An arginine on one helix of YxlF, the ATP-binding protein of a bacterial ABC transporter, stood out at this site: in the starting model it met two loops of a nanobody, pairing its charge with CDR1 and lying against CDR3. All structures and binding effects described here were predicted by computation, and none was measured.

Target: MSIKVDNLTKAYGSQLAVDGISFSLLPGEIVGFLGPNGAGKSTTMKILTGYLTPTSGSARVADFDVMSQSLSARRAIGYLPEHNPLYLDMYVKEFLLFSGKLYGIKGDKLKARVDEMVSLCGLEVEKKKKIGQLSKGYRQRVGLAQSFLHDPSVLILDEPTTGLDPNQIQEIRELIRTAGNNKTVLFSTHIMQEVEALCDRVIIINKGKVVNDSTLDNLRQTGHTLEETFRELTR

Starting nanobody: QVQLVESGGGLVQAGDSLRLSCAASGRTSDIKAMGWFRQAPGKERERVASIFLSDGSTDYADSVKGRFTISRDNAKRTLYLQMNTLKPEDTAVYYCAALGLHFLEYWGQGTQVTVSS

Predicted complex (target, then binder):
Amino acid sequence: MSIKVDNLTKAYGSQLAVDGISFSLLPGEIVGFLGPNGAGKSTTMKILTGYLTPTSGSARVADFDVMSQSLSARRAIGYLPEHNPLYLDMYVKEFLLFSGKLYGIKGDKLKARVDEMVSLCGLEVEKKKKIGQLSKGYRQRVGLAQSFLHDPSVLILDEPTTGLDPNQIQEIRELIRTAGNNKTVLFSTHIMQEVEALCDRVIIINKGKVVNDSTLDNLRQTGHTLEETFRELTR
Amino acid sequence: QVQLVESGGGLVQAGDSLRLSCAASGRTSDIKAMGWFRQAPGKERERVASIFLSDGSTDYADSVKGRFTISRDNAKRTLYLQMNTLKPEDTAVYYCAALGLHFLEYWGQGTQVTVSS
């Protein structure tokens, strides 16, 4: 299993942000984590990436427990968080070099890998600009470039296309498809078009609970659209 | 969980020196880099200096090169910033920061440095 989540719960006082959720991803799957804002998507992803500790339950990434084997689990993950404001004063190339060093990539390998990611993510013009000077679309490209740097087996992408214009959305989708080839990808969204564009399977989360886990083909066989199913299950 | 506690701030005269300390505790094996950041009133937070724990390599903002030195005592889990030849422009709240994988950030509460002319 590339990702396995078992009865995962996160409480903030009496509020359950995540409430006993279970799901798993096989190697190579591209899965959408669909739900309304506040449904538990980011909380789940923060637990998987080691950003939050769950109240109870367990999670594994690349067969590493995210609690007891946290460093090994995190090395297997390329993570794109929803917000990343703290590096606005760094130049793009400076940030990518810095990021690669955090993962232990050094010397000529670091330089070559950063150059490869600048090319893959279409950042040639932007690499000498400060991140704060970039449009949101180019900031997302920088975030994706950083998430790919150490060549992880698992990509966890939190709202990767939200707030982008239609042309930027298409470019980010293609980048995810290209970089996600032969990898396990879990991406969160509240936008159904992103699920239909990028994945074969969707996990729907509402009020901290998994309310559906099925392929898009299986949903279509019910005679209902993804939108109809989503509305019914998140009522 | 990593906790960072800064100390050593205060009021000094231009040209003086000051040494900041940052004690790290908790799960410090997760830390891959540490640094000092500062924020002056009405300005964005800026990086001052950083150090990578794997090889000890350092980096400095242009405004402090030659005047500031970052160092770390691994045995004491303490990060230092030696600030020499202080200028009124160095007045800010100074924050210790630690970074793990995925840019998992840990921040101290900050310590005020005020440099009077």
């Amino acid at each position: 299993m590339s990702i396995k989540v078992d009865n995962l719960t996160k409480a903030y006082g009496s509020q359950l942000a995540v409430d006993g959720i279970s799901f798993s991803l096989l190697p190579g799957e591209i899965v959408g984590f669909l739900g309304p804002n506040g449904a538990g998507k980011s909380t789940t992803m923060k637990i998987l990436t080691g950003y939050l500790t769950p109240t109870s339950g367990s999670a594994r990434v690349a067969d590493f427990d995210v609690m007891s084997q946290s460093l090994s689990a995190r090395r297997a993950i390329g993570y794109l968080p929803e917000h990343n404001p703290l590096y606005l004063d760094m130049y793009v190339k400076e940030f990518l070099l810095f990021s690669g060093k955090l993962y232990g990539i050094k010397g000529d390998k670091l330089k070559a890998r950063v150059d490869e990611m600048v090319s893959l993510c279409g950042l040639e013009v932007e690499k000498k600009k400060k991140i704060g000077q970039l449009s949101k679309g180019y900031r997302q490209r920088v975030g994706l470039a950083q998430s790919f740097l150490h060549d992880p087996s698992v990509l966890i992408l939190d709202e990767p296309t939200t707030g982008l214009d239609p042309n930027q959305i298409q470019e980010i989708r293609e980048l995810i498809r290209t970089a996600g080839n032969n990898k396990t990808v879990l991406f969160s969204t509240h936008i159904m078009q992103e699920v239909e564009a990028l994945c074969d399977r969707v996990i729907i989360i509402n009020k901290g609970k998994v309310v559906n886990d099925s392929t898009l083909d299986n949903l279509r066989q019910t005679g209902h659209t993804l939108e109809e199913t989503f509305r019914e299950l998140t009522r | 969980q990593v906790q960072l506690v800064e100390s050593g701030g205060g009021l000094v005269q231009a040209g003086d020196s000051l040494r900041l300390s940052c004690a790290a505790s908790g799960r410090t094996s997760d830390i891959k880099a540490m640094g000092w950041f500062r924020q002056a009133p009405g300005k964005e937070r800026e990086r001052v200096a950083s150090i990578f724990l794997s090889d000890g390599s350092t980096d400095y903002a242009d405004s402090v090169k030659g005047r500031f030195t970052i160092s770390r005592d691994n045995a004491k889990r303490t990060l230092y910033l030696q600030m020499n030849t202080l200028k009124p422009e160095d007045t800010a709240v100074y924050y210790c920061a630690a970074l793990g994988l995925h840019f998992l950030e840990y921040w101290g509460q900050g310590t005020q440095v005020t440099v009077s002319s």

Residues were numbered sequentially along each chain, without an antibody scheme, which made that arginine Arg74. Each design was built on the best one so far, called the template.

## Design 1

Changing serine 57 to arginine in CDR2 and leucine 101 to methionine in CDR3 was predicted to be severely damaging. Ser57 had hydrogen-bonded to target Lys101, and Leu101 had rested against target Arg74, Arg75 and Tyr103. The variant could not be placed reliably on the target, so neither replacement could be singled out. The starting nanobody remained the template.

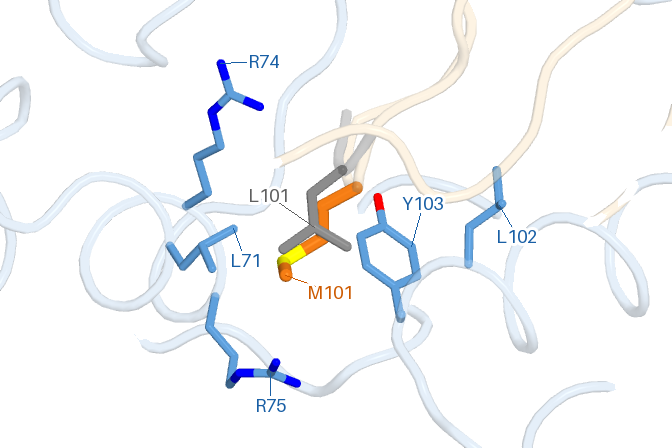
Leucine 101 (gray) to methionine (orange), with target residues including Arg74, Arg75 and Tyr103 in blue. Throughout, dashed lines are the polar contacts of just the one model drawn; the text follows the consensus of the predictions, so the two can differ.

## Design 2

With isoleucine 31 to aspartate in CDR1 and phenylalanine 103 to leucine in CDR3, predicted affinity was higher, and both entered the template. Position 31 had no consistent target contact in either form. Phe103 had touched target Tyr87, Phe95, Phe98, Ser99, Leu102 and Gln146, whereas Leu103 met Pro85, Phe95 and Leu102. Binder His102 also lost its hold on target Thr49. A smaller hydrophobic group may have fitted this largely nonpolar patch more comfortably, but the two replacements were never separated.

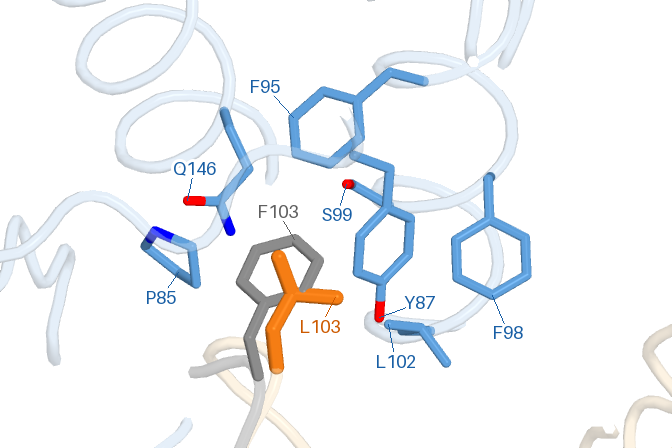
Phenylalanine 103 to leucine, with target Pro85, Tyr87, Phe95, Phe98 and Leu102.

## Design 3

Histidine 102 to leucine in CDR3 was predicted to be advantageous and was carried forward. Histidine had hydrogen-bonded to the backbone of target Arg74 and Ile77. Leucine gave up those bonds but packed against target Thr49, Arg74, Ile77 and Tyr79, while its backbone bonded to Tyr51 and Tyr103. Binder Asp59 also gained a salt bridge to target Lys101. Nonpolar fit seemed to matter more here than side-chain hydrogen bonds, which must repay the cost of shedding water.

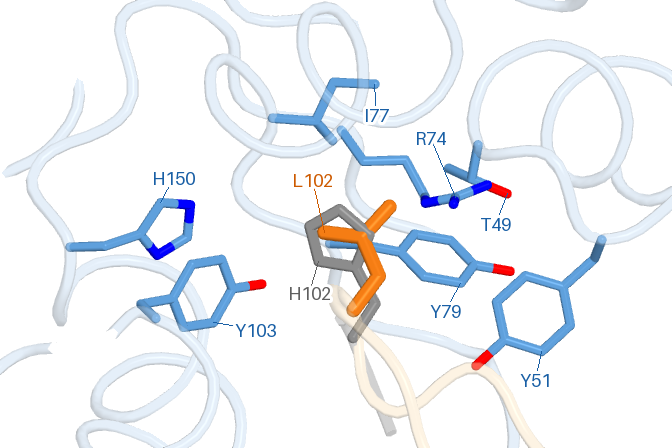
Histidine 102 to leucine, among target Thr49, Arg74, Ile77 and Tyr79.

## Design 4

Lysine 32 to aspartate in CDR1, together with leucine 102 to histidine, gave a much lower predicted affinity, and neither was kept. Asp32 only grazed target Leu102, against which lysine had packed, and His102 resumed its earlier hydrogen bonds. Binder Asp31 gained a salt bridge to target Arg75, but binder Asp30 lost its links to target Ser70 and Arg74. Undoing design 3 probably contributed, and the shifted CDR1 contacts may have added to the cost.

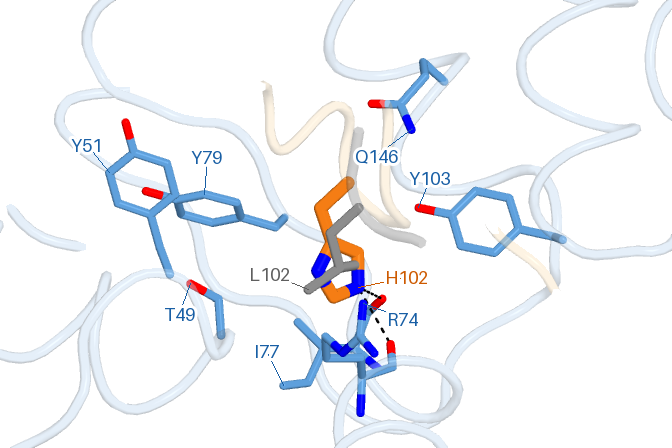
Leucine 102 to histidine, beside target Arg74, Ile77, Tyr79 and Tyr103.

## Design 5

The predicted effect of serine 50 to arginine in CDR2 and leucine 101 to serine was strongly negative, so the template stood. Ser50 had just brushed target Phe98, whereas arginine packed against Met90 and Phe98 and formed a salt bridge with Glu94. Ser101, however, kept only target Tyr103, losing Leu71, Arg74 and Arg75. Binder Leu102 also lost contacts, and the Asp59 salt bridge disappeared. These losses plausibly outweighed anything arginine added.

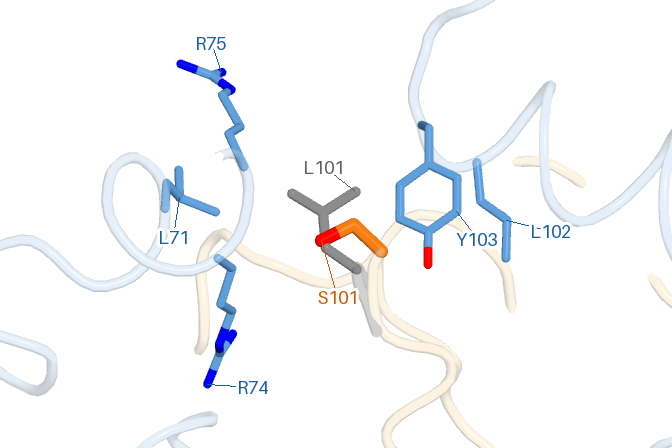
Leucine 101 to serine, with target Leu71, Arg74, Arg75 and Tyr103.

## Design 6

Leucine 104 to arginine in CDR3 was predicted to be tolerated, with no clear gain, and leucine stayed. Both side chains lay against target Tyr51. Arginine added a hydrogen bond to the backbone of target Gly50 but brought its positive charge near Arg74, and the two effects may have cancelled.

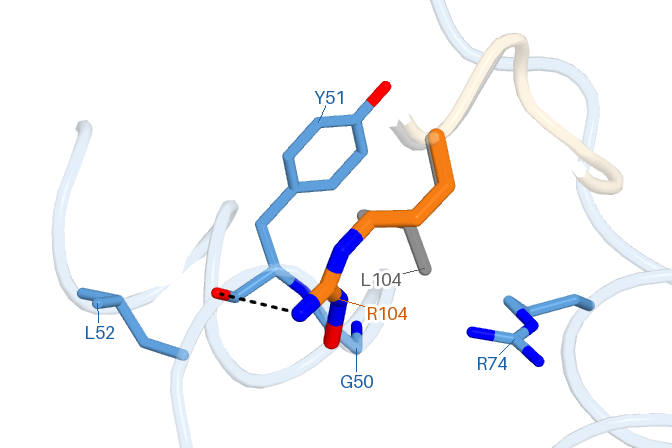
Leucine 104 to arginine, near target Gly50, Tyr51 and Arg74.

## Design 7

Changing lysine 32 to leucine lowered predicted affinity, and the template kept lysine. Leucine preserved the packing against target Leu102 and removed a positive charge from beside target Arg75. That looked favorable, so the contacts did not explain the loss.

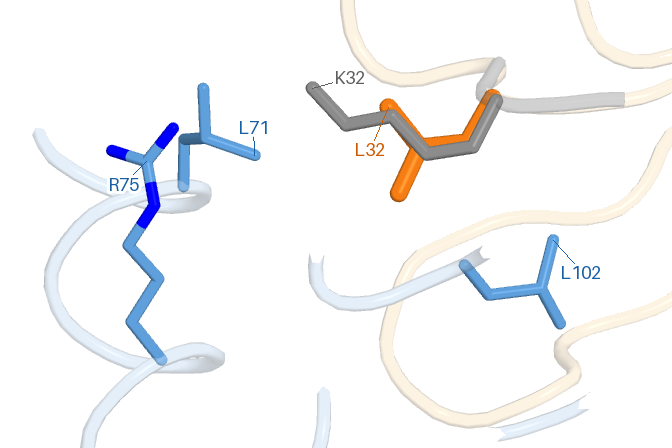
Lysine 32 to leucine, with target Leu71, Arg75 and Leu102.

## Design 8

Leucine 101 to threonine was predicted to be highly damaging and was dropped. Of leucine's target partners, Leu71, Arg74, Arg75 and Tyr103, threonine reached only the last. Binder Leu102 also lost its backbone bond to target Tyr51, and new packing elsewhere in CDR3 did not compensate. This single replacement suggested that position 101 needed enough nonpolar reach to cover the hydrocarbon stems of the two arginines.

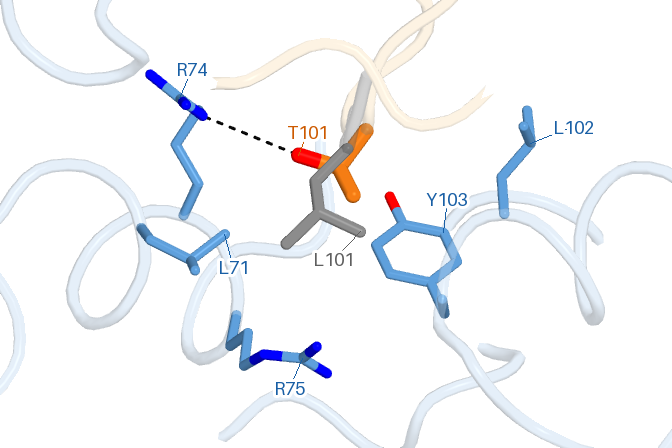
Leucine 101 to threonine, beside target Leu71, Arg74, Arg75 and Tyr103.

## Design 9

Serine 54 to asparagine in CDR2 and leucine 99 to phenylalanine in CDR3 had a positive predicted effect, and both joined the template. Asn54 lightly touched target Gly104 and Lys106, where serine had made no lasting contact. Phe99 kept leucine's packing against target Phe98 and extended to Tyr87. A ring meeting two aromatic neighbors was the likelier source of the gain, although it was not tested alone.

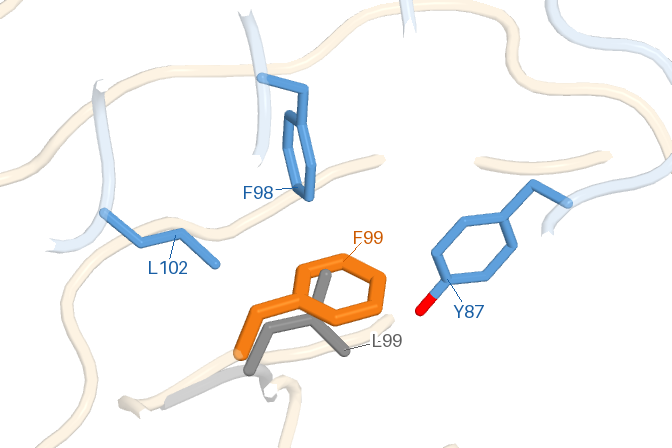
Leucine 99 to phenylalanine, with target Tyr87, Phe98 and Leu102.

## Design 10

With serine 50 to phenylalanine and aspartate 55 to proline, both in CDR2, predicted affinity was lower, leaving the template unchanged. Phe50 added packing against target Met90 and Phe98, but proline removed Asp55's salt bridge to target Lys106. The bridge from binder Asp59 to target Lys101 also went. Two charge pairs may have been worth more than the added nonpolar contact.

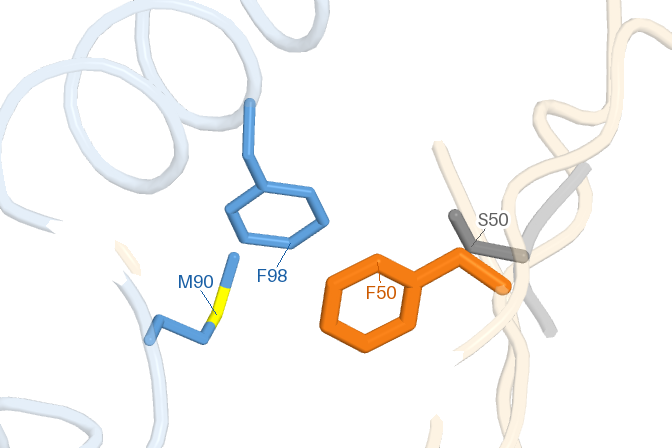
Serine 50 to phenylalanine, next to target Met90 and Phe98.

## Design 11

Serine 50 to glutamine combined with serine 57 to glycine was predicted to be damaging and was set aside. Gln50 made fuller contact with target Phe98, while Gly57 lost serine's faint contact with target Lys101. Hydrogen bonds to target Ser70 and Tyr87 vanished, as did binder Asp59's salt bridge. All three designs that enlarged position 50 lost that bridge, hinting that bulk there disturbed it, though each carried a second replacement.

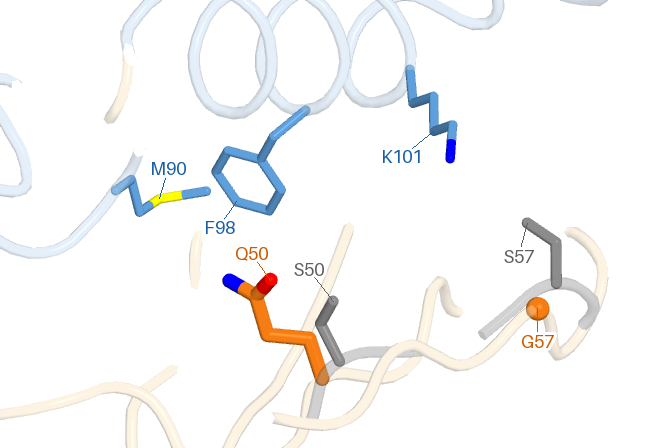
Serine 50 to glutamine and serine 57 to glycine, with target Met90, Phe98 and Lys101.

## Design 12

After glutamate 105 to serine in CDR3, predicted affinity was higher, and this became the template. Glutamate's hydrogen bond to target Tyr87 gave way to a glancing contact, and binder Glu44, in the framework, came to lie against target Leu88. Removing a charge beside an aromatic patch may have helped, but the contacts offered no clear explanation.

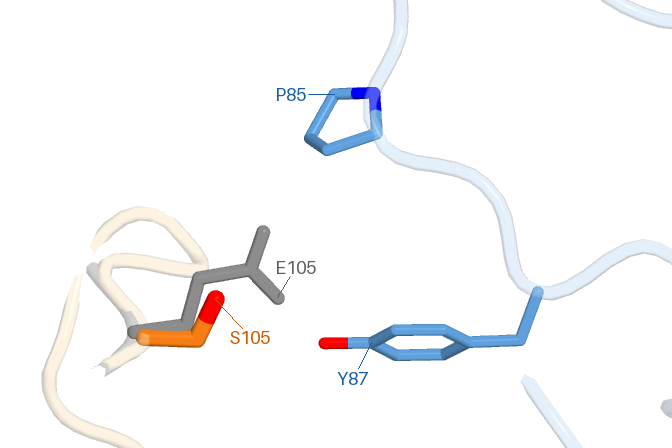
Glutamate 105 to serine, near target Pro85 and Tyr87.

## Design 13

Leucine 101 to proline had a strongly negative predicted effect and was not retained. Proline touched target Leu71 and Tyr103 but left Arg74 and Arg75, as serine and threonine had. New contacts from binder Phe99 and Trp107 did not offset this. Lost packing against the arginines was again the likely cause, perhaps compounded by proline's constraint on the backbone.

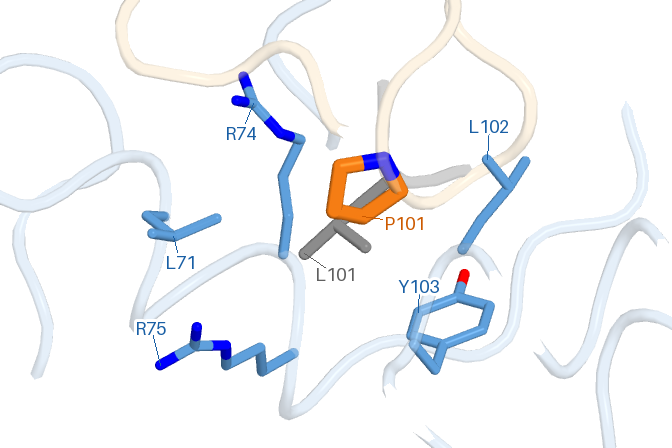
Leucine 101 to proline, with target Leu71, Arg74, Arg75 and Tyr103.

## Design 14

Leucine 102 to asparagine gave lower predicted affinity, so leucine remained. Like histidine, asparagine hydrogen-bonded to the backbone of target Arg74 and Ile77. It lost leucine's packing against target Thr49 and the backbone bond to Tyr51. Again, a polar group seemed a poor trade in this pocket, even with bonding partners available.

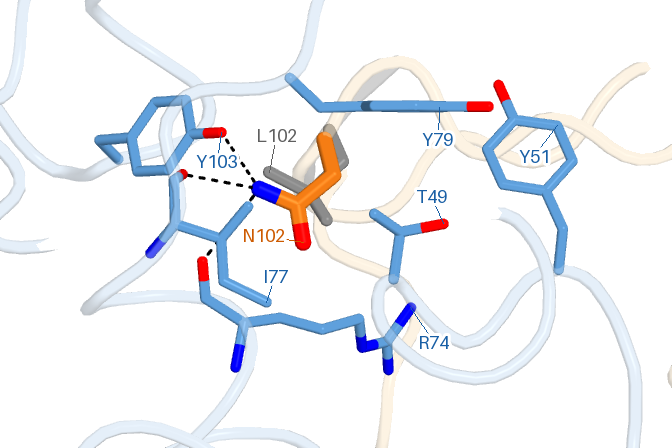
Leucine 102 to asparagine, among target Thr49, Tyr51, Arg74 and Ile77.

## Design 15

Changing leucine 102 to phenylalanine was predicted to be damaging, and the template held. The ring kept the same packing partners, but the backbone bond to target Tyr103 was lost, and binder Glu44 and Glu46 no longer packed against target Leu88 and Asp89. Hydrophobicity alone appeared insufficient, perhaps because the larger ring shifted how the nanobody sat.

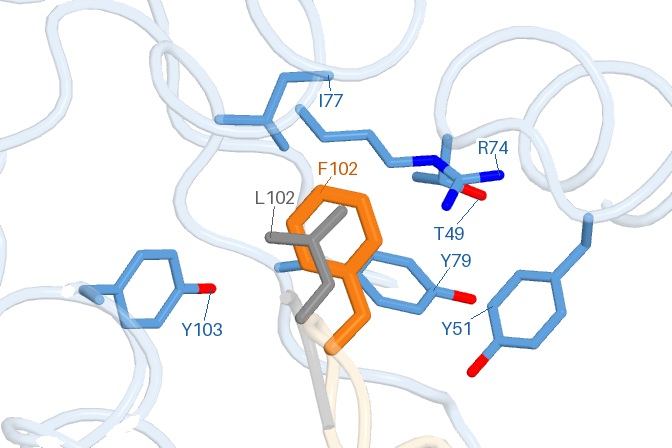
Leucine 102 to phenylalanine, with target Thr49, Ile77, Tyr79 and Tyr103.

## The final template

Design 12 was the best overall, with a confidently modelled interface and a predicted affinity far higher than the starting nanobody's. Its new residues were Asp31, Asn54, Phe99, Leu102, Leu103 and Ser105.

Final nanobody: QVQLVESGGGLVQAGDSLRLSCAASGRTSDDKAMGWFRQAPGKERERVASIFLNDGSTDYADSVKGRFTISRDNAKRTLYLQMNTLKPEDTAVYYCAAFGLLLLSYWGQGTQVTVSS

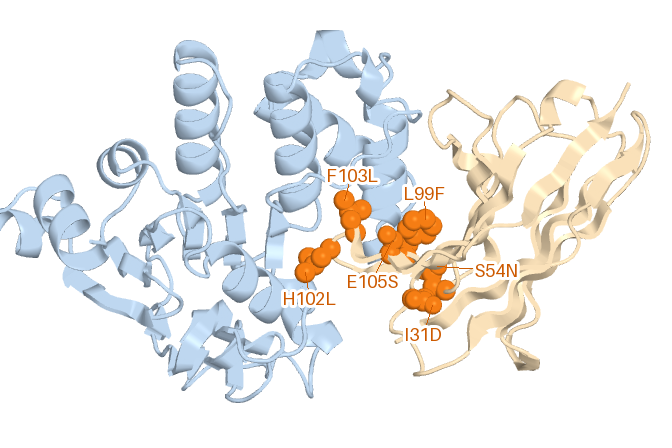
The final complex, with the target pale blue, the binder pale orange and side chains that differ from the start as orange spheres.

The predictions favored a hydrophobic CDR3 with closely matched side-chain sizes. Binder Leu101 covered target Arg74, Arg75 and Tyr103, and binder Leu102 filled the pocket at target Thr49, Ile77 and Tyr79. These two leucines had the firmest support. Phe99 against target Tyr87 and Phe98, and Leu103 against target Pro85 and Phe95, were favored only as parts of paired replacements. Position 104 accepted leucine or arginine, and serine was preferred to glutamate at 105.

Around that core, the favored model kept four salt bridges: binder Asp30, Arg47, Asp55 and Asp59 with target Arg74, Glu94, Lys106 and Lys101, respectively. The predictions argued against short polar residues or proline at binder position 101, polar or aromatic residues at 102, the loss of Lys32 and, less certainly, bulk at position 50.